# A minibinder against a DUF385 domain-containing protein

The target is a DUF385 domain-containing protein, and the sequence used here may represent just one domain of it. The site lies near its N-terminus, where helical segments rich in aliphatic and aromatic side chains adjoin a few polar loop residues.

Target sequence: MRLTRKWFAVINPLMALALRSPLHFLFSDNIMLLTFTGRSSGRAYTTPVRYIRGNGAIRCFTSQRTRWWRNMIGGASVTLHVGGETKNCKAEAVFNDPKGIQPALDAYLRRFPQDAVYHNVRLNADRTPNTADLALAAYTAVLIRIEVG

The binder is a helical minibinder of 94 residues.

Starting sequence: SPEELRRRLRREALELAAKEGSPEVKRNLSREDLYYTYAFGYLAKQIGREGFEGLKALFADRVEVYRERGDEEKFKRAAAFLEFYTLAYRKLLQ

Co-folded model of the target and the binder:
């Protein structure tokens, strides 16, 4: 699915509203709202992101091509709206670590193959991530680790 | 006023559900579900067809996910949301 910049500008506010309403149960098991402070602007920004849980932590992915993850280099306080609840957490961006990122991204894309296109990872016939593409994606992917609790 | 708009949308949502809602909509959506779903239709109208189609596609995706998982309660509720959202948007275009 090819999505334009206008399409994201329209769908993101509707998703944010859905996640803050009784409709959240439709999406909140895999999409959350992540609110962070822009380090240059001082302003709060909120973005819907797909996430996974594991070992008392939340993880999501973005690409080094985006700018928002830079606000979490070295750690940052963030607010999550996840599972219908609001939580204050600490998030850290992990980047330029392909050995650590590749297995995490592989597991993520096996669970959410629809996100492979955003990392330039083709899917094999069995819908698993293409290994060569995944290896390259690990150099440009950013893992956001969020400590909950 | 924002308060008057919210009261209007609540009333309209309940009226539409009562008059044109399927048994599935009436059975599976609470009063708050009807209000918020109708409100999304109202916002989609303000944004335009791209907003309507975008959220409709997201509802449709969740319907299929719950059907595949065999989660009948969530499937029925998600399907009712999709149906009423579509009905609300069409009504609000009039």
């Amino acid at each position: 699915m090819r999505l334009t910049r206008k399409w994201f500008a329209v769908i993101n506010p509707l998703m944010a509203l859905a996640l803050r309403s009784p409709l959240h149960f439709l999406f909140s098991d895999n999409i959350m709202l992540l609110t962070f402070t822009g380090r240059s602007s001082g302003r709060a920004y909120t973005t819907p992101v797909r996430y996974i849980r594991g070992n008392g932590a939340i993880r999501c992915f973005t690409s080094q091509r985006t700018r928002w993850w830079r606000n979490m280099i070295g750690g940052a306080s963030v607010t999550l709206h996840v599972g219908g609840e609001t939580k204050n957490c600490k998030a850290e961006a992990v980047f330029n670590d392909p050995k650590g990122i590749q297995p995490a991204l592989d597991a993520y894309l096996r669970r959410f193959p629809q996100d492979a296109v955003y990392h330039n990872v083709r899917l094999n016939a069995d819908r698993t991530p293409n290994t060569a593409d995944l290896a390259l994606a690990a150099y440009t992917a950013v893992l956001i680790r969020i400590e909950v609790g | 006023s924002p308060e008057e708009l919210r009261r209007r949308l609540r009333r309209e949502a309940l009226e539409l559900a009562a008059k044109e809602g399927s048994p599935e909509v009436k059975r599976n959506l609470s009063r708050e579900d009807l209000y918020y779903t109708y409100a999304f239709g109202y916002l989609a109208k303000q944004i335009g067809r791209e907003g309507f189609e975008g959220l409709k596609a997201l509802f449709a995706d969740r319907v299929e996910v719950y059907r595949e998982r065999g989660d009948e309660e969530k499937f029925k509720r998600a399907a009712a949301f999709l149906e009423f959202y579509t009905l609300a948007y069409r009504k609000l275009l009039q």

All structures and binding effects described here are model predictions, not experimental findings. Each trial makes one or two changes to the current lead, meaning the best design so far, and is compared with it. Changes always refer to binder residues. The first lead is the starting design, which has no reliably predicted position on the target.

## Binder helices 3 and 4

In trial 1, L58A/R62F is predicted to make the binder less potent at binding the target than the current lead. Both changes lie in helix 4, where a leucine shrinks to alanine and a charged arginine becomes an aromatic phenylalanine. Neither design can be placed on the target with confidence, so contacts cannot explain the result. The changes are dropped.

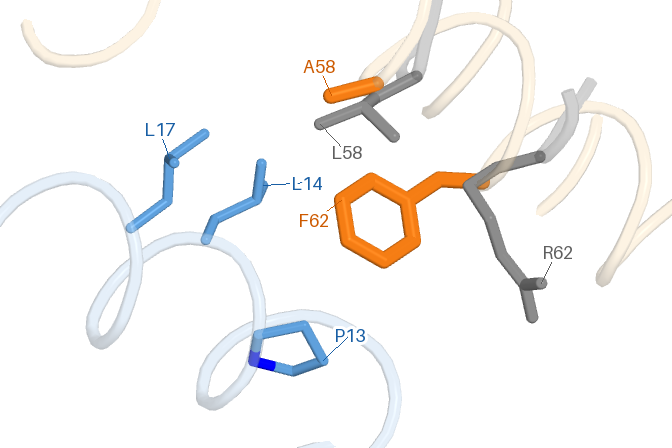
L58A/R62F near target P13, L14 and L17, with the old binder laid onto the new pose, old side chains in gray, new ones in orange and target residues in blue. Dashes in these pictures mark polar contacts in a single prediction; a bond that most other predictions lack is treated as absent in the text.

When you put D33T/F40Y into the binder in trial 2, predicted affinity falls. In helix 3, threonine removes a negative charge and adds a branched side chain that helices tend to disfavor, while tyrosine adds a hydroxyl to an existing ring. Again there is no dependable complex to interpret, and the starting design remains the lead.

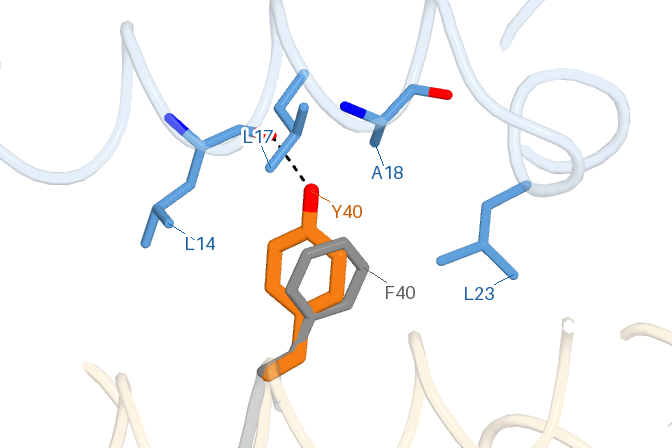
F40Y near target L14, L17, A18 and L23, with the old binder laid onto the new pose.

The L55F/F59Y variant of trial 3 shows reduced binding in the prediction. Both changes enlarge side chains about a turn apart on helix 4, and the tyrosine also adds polarity. With the binding mode still uncertain, the loss cannot be traced to either position, and the pair is set aside.

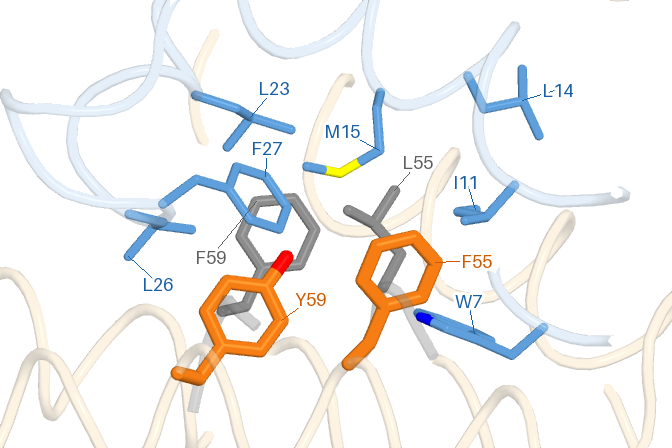
L55F/F59Y with target W7, I11, L14, M15, L23, L26 and F27.

In trial 4, the F40L form of the binder is predicted to grip the target much more tightly. A well-defined complex appears, in which L40 on binder helix 3 nestles against target L14, L17, A18 and L23. Leucine keeps the position hydrophobic but is smaller than phenylalanine and lacks its flat, rigid ring. A reasonable inference is that this aliphatic patch accommodates a ring poorly, which also fits the tyrosine variant in trial 2. F40L is carried forward into the new lead.

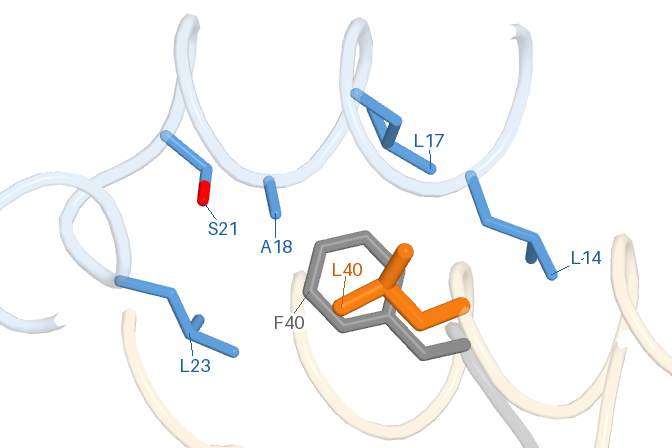
F40L with target L14, L17, A18, S21 and L23.

## The face around target L14

Swap in L43I/K74F for trial 5 and the design ends up a much weaker binder in the model. In the current lead, L43 on helix 3 rests against target P13, L14 and L17, and K74 on helix 5 lies against target F25. The variant has no reliable placement. Isoleucine branches closer to the backbone than leucine and may fit differently, while phenylalanine may not reproduce the packing of lysine's flexible chain. Either could be responsible, and neither is kept.

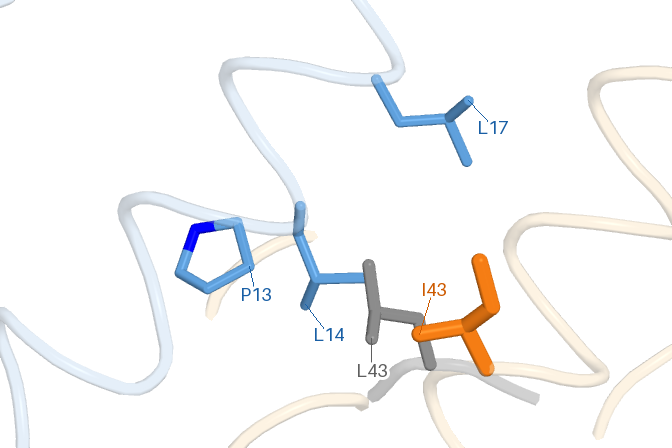
L43I with target P13, L14 and L17.

Once D33L/I47V is in the sequence, in trial 6, affinity is expected to be far lower. On helix 3 of the lead, D33 only grazes target P22 and L23, whereas I47 sits against target P13 and L14. After the changes, the complex is no longer well defined. Valine may be too short to maintain that packing, or the loss of aspartate's charge may matter. The lead stays as it is.

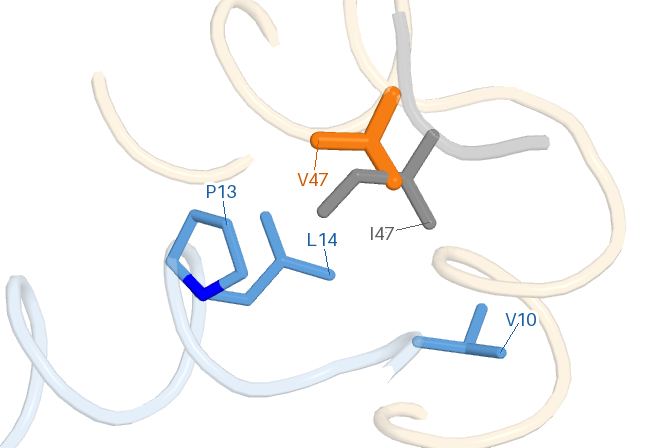
I47V with target V10, P13 and L14.

In trial 7, L55F/L58H is predicted to render the binder far less potent. On helix 4 of the lead, L55 contacts target L14 and F27, and L58 also leans on target F27. The variant cannot be positioned with confidence. A polar histidine plausibly makes a poor substitute for leucine on this oily surface, although the paired changes do not isolate its effect. The variant is discarded.

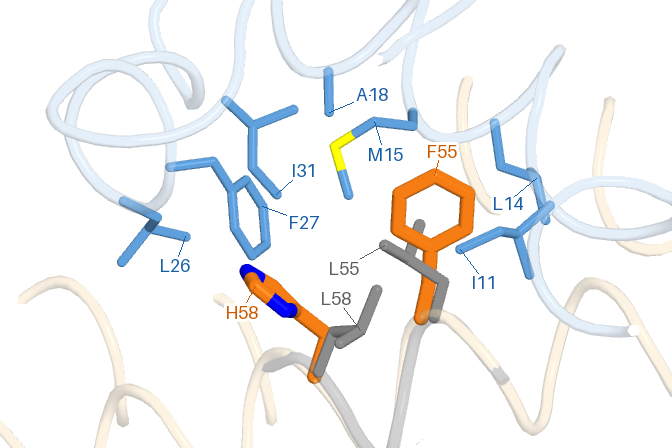
L55F/L58H near target I11, L14, M15 and F27, with the variant laid onto the earlier design's pose.

When you put L43Y into the binder in trial 8, computed affinity falls. Here the complex remains interpretable. Binder L43 reaches target P13, L14 and L17, but the tyrosine retains only L17. Other packing disappears too: binder L40 loses target A18, binder I47 loses target P13, and binder E50 loses target V10. The larger, more polar ring seems to disturb how the helices meet, showing how one change can cost contacts well beyond its own position. L43 stays.

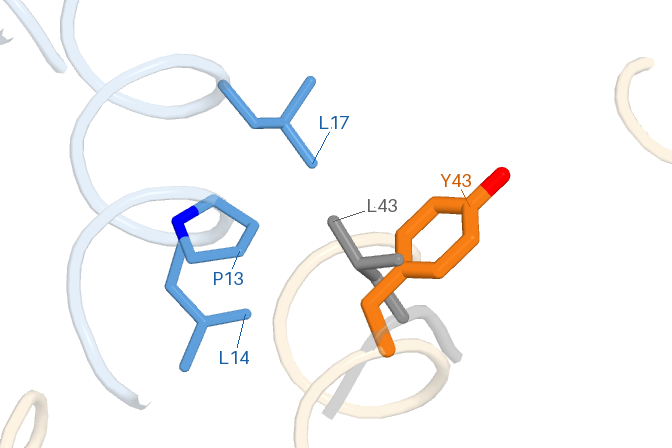
L43Y with target P13, L14 and L17.

## The target stretch from S21 to D29 and its surroundings

The L58A/R62V variant of trial 9 shows greatly reduced predicted binding. In the lead, L58 contacts target F27, while R62 lies along target L26 and F27, hydrogen-bonds to the backbone of L26 and forms a salt bridge with target D29. Arginine suits such a boundary because it combines a hydrocarbon stem with a charged tip. Alanine and valine offer neither the reach nor the polar chemistry, which may explain why the variant has no settled binding mode. The cost cannot be divided between the changes, and both are dropped.

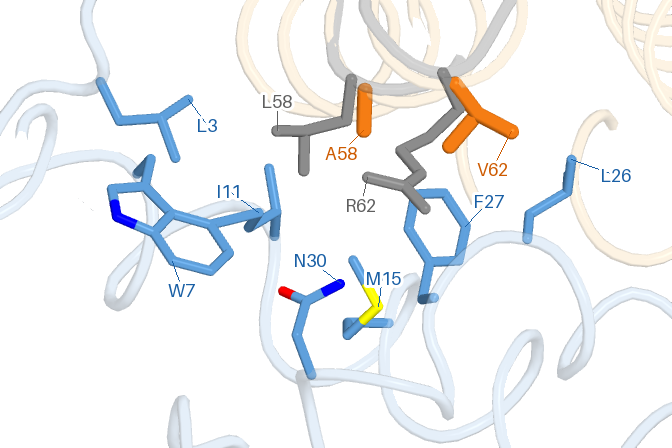
L58A/R62V near target W7, L26, F27 and N30, with the variant laid onto the earlier design's pose.

In trial 10, the Y36S/A57M form is modelled as gripping the target far less tightly. Y36, on helix 3 of the lead, covers target L17, S21 and P22, whereas binder A57 on helix 4 makes no consistent contact. The variant's placement is uncertain. Trading a broad ring for a small serine is the more obvious suspect, but an effect of the methionine cannot be excluded. The lead is unchanged.

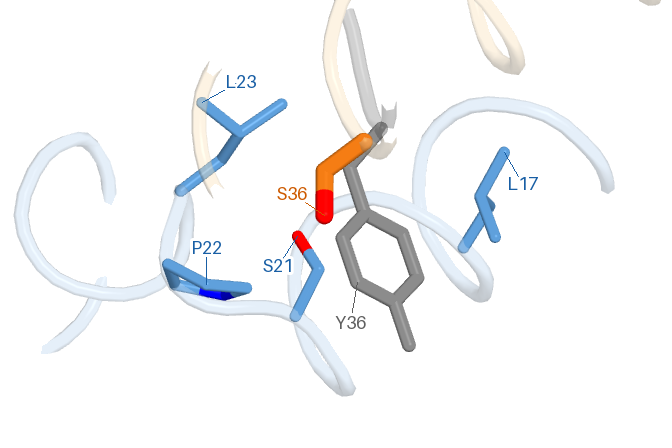
Y36S with target L17, S21, P22 and L23.

Swap in A44W/K74Y for trial 11 and the prediction is a much weaker binder. In the lead, A44 on helix 3 touches target L14, and K74 on helix 5 meets target F25. The variant yields no trustworthy complex. Where a methyl group already reaches the target, tryptophan probably lacks room. As in trial 5, an aromatic residue at binder position 74 accompanies a large loss, but it is not tested alone. Neither change is kept.

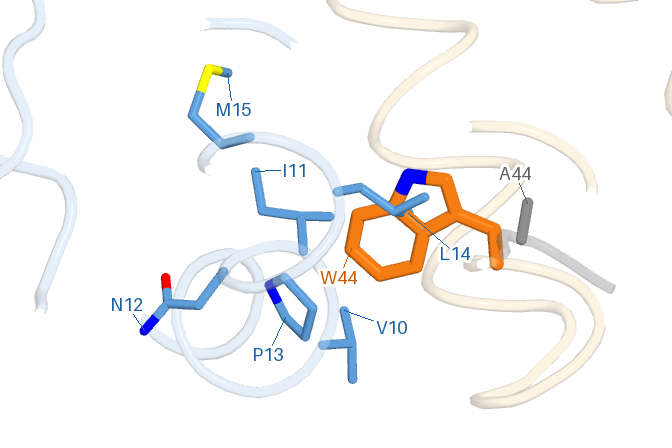
A44W near target V10, I11, P13 and L14, with the variant laid onto the earlier design's pose.

Once F59Y is in the sequence, in trial 12, predicted affinity is much lower. F59 on helix 4 of the lead nests against target L23 and L26, and adding just a hydroxyl leaves the binder without a reliable position. A buried hydroxyl needs both space and a hydrogen-bond partner, and leucine side chains cannot supply the partner. That is a likely reason for the loss, and the lead retains F59.

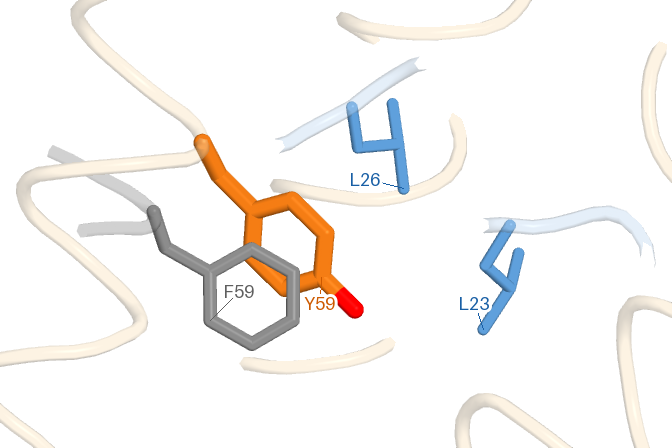
F59Y with target L23 and L26.

In trial 13, E32L is expected to leave the binder far less potent. E32 on helix 3 of the lead only brushes target P22, yet the leucine variant has no well-defined complex. So light a contact does not explain so large an effect. Glutamate may help the binder's own structure or suit a water-exposed position, and it stays.

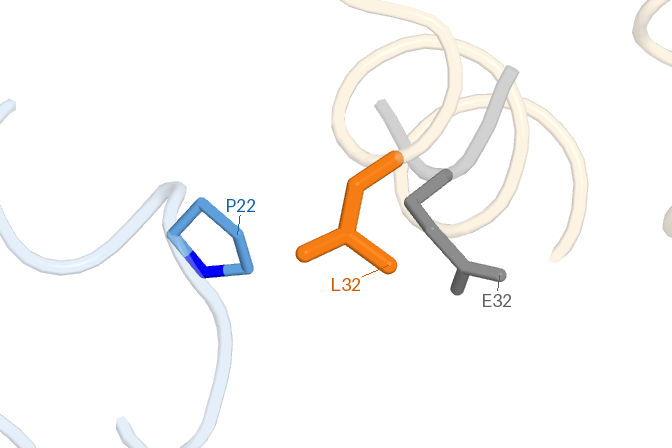
E32L with target P22.

## Binder helices 4 and 5 around target F27

When you put G51A/L55F into the binder in trial 14, predicted affinity rises sharply. On helix 4, A51 skims target V10, I11 and L14 just as the glycine does. Binder F55 keeps leucine's contacts with target L14 and F27 and extends to target I11 and M15, although binder I47 loses target L14.

The ring may fill this hydrophobic surface more fully, while alanine may steady the helix. Neither change can take the credit alone. L55F also appears in the losing variants of trials 3 and 7, so its presence does not guarantee a gain. Both changes join F40L in the current lead.

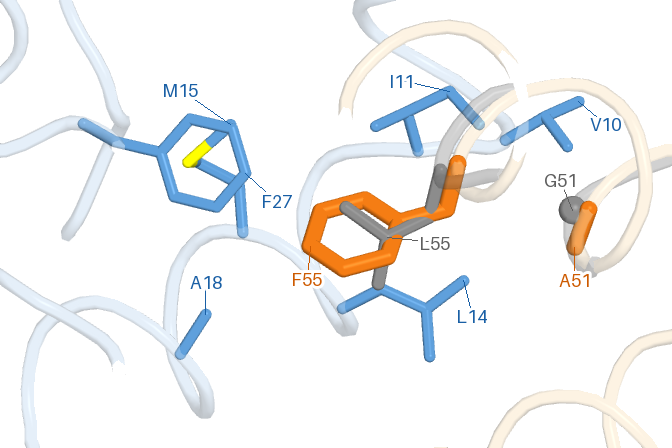
G51A/L55F with target V10, I11, L14, M15, A18 and F27.

The L58F variant of trial 15 shows greatly reduced binding in the model. In this lead, L58 on helix 4 contacts target W7, and with phenylalanine there the binder can no longer be placed reliably. Hydrophobicity alone appears insufficient. Since the variants carrying alanine or histidine here also fare poorly, albeit alongside other changes, the position may favor leucine's particular size and shape. L58 is retained.

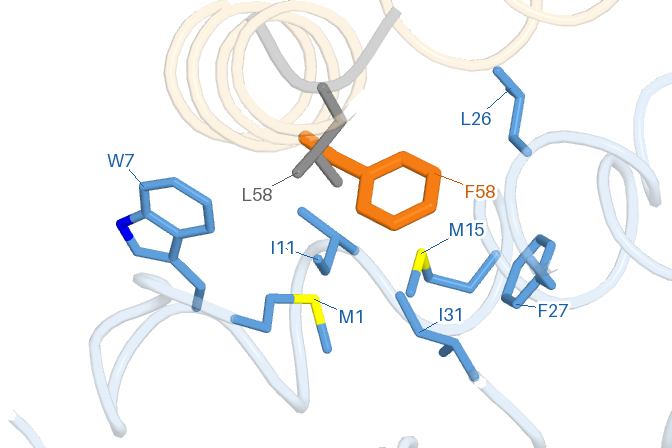
L58F with target W7, I11, M15, L26 and F27.

In trial 16, the F59I/F81V form is predicted to grip the target more tightly. In the lead, F59 on helix 4 contacts target L23 and L26, and F81 on helix 5 contacts target L23 and F25. Their smaller replacements make only glancing contact, I59 with target L26 and F27, and V81 with target L23 and L26.

The added contacts lie elsewhere. Binder D33 and Y36 now settle against target L23, which binder L40 gives up, and binder R77 gains a hydrogen bond to the backbone of target P22. Removing bulk may let neighboring residues seat better, though the two changes are not separated. Both are carried forward.

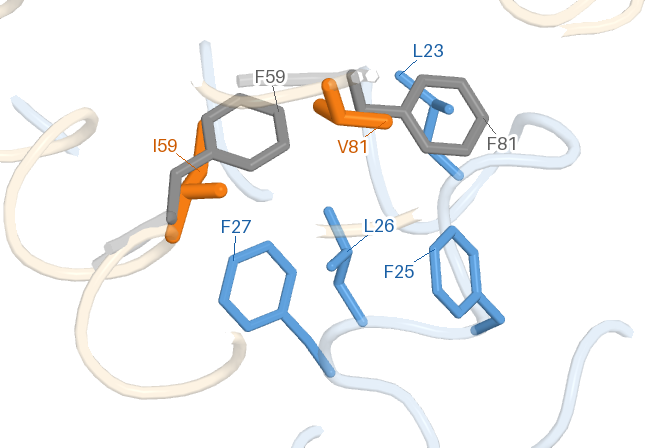
F59I/F81V with target L23, F25, L26 and F27.

## The interface as a whole

The best design overall is F40L/G51A/L55F/F59I/F81V. It has a confidently modelled interface and is predicted to bind far better than the starting design.

Final sequence: SPEELRRRLRREALELAAKEGSPEVKRNLSREDLYYTYALGYLAKQIGREAFEGFKALIADRVEVYRERGDEEKFKRAAAVLEFYTLAYRKLLQ

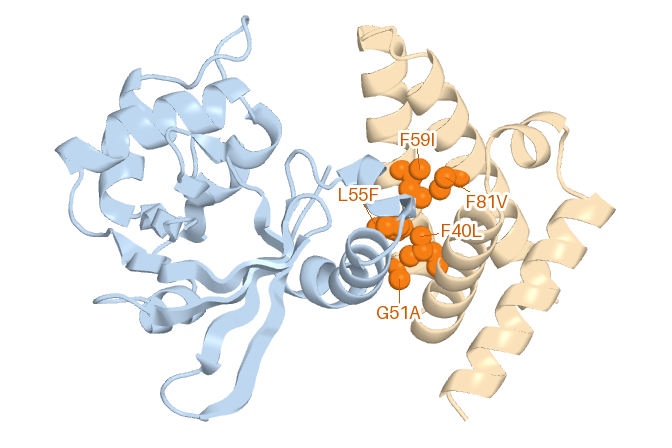
The whole final complex, with the target in pale blue, the binder in pale orange and side chains that differ from the start as orange spheres.

The predictions favor a closely fitted hydrophobic center. On binder helix 3, L40, L43, a small A44 and I47 together cover target P13, L14, L17 and A18, while the broad ring of binder Y36 spans target L17 and S21 to L23. On helix 4, they favor aromatic F55, introduced with A51, against target I11, L14, M15 and F27, and aliphatic L58 beside target F27. The smaller aliphatic pair I59 and V81 is preferred to two phenylalanines.

Around that center, the favored design uses long side chains with polar ends. Binder R62 and R69 pair with target D29, and binder R62, Y66 and R77 hydrogen-bond to the target backbone between P22 and L26. Binder K74 and R77 join the small A78 around target F25, and binder E50 lies against target W7. Several of these roles rest on the modelled structure alone.

The clearest things to avoid, judging from single changes, are phenylalanine at binder positions 40 and 58, tyrosine at 43 and 59, and leucine in place of E32. Paired changes also caution against shortening binder Y36 or R62, enlarging A44, or making K74 aromatic. Overall, the predictions favor matching each hydrophobic side chain to the space available while keeping the polar rim intact.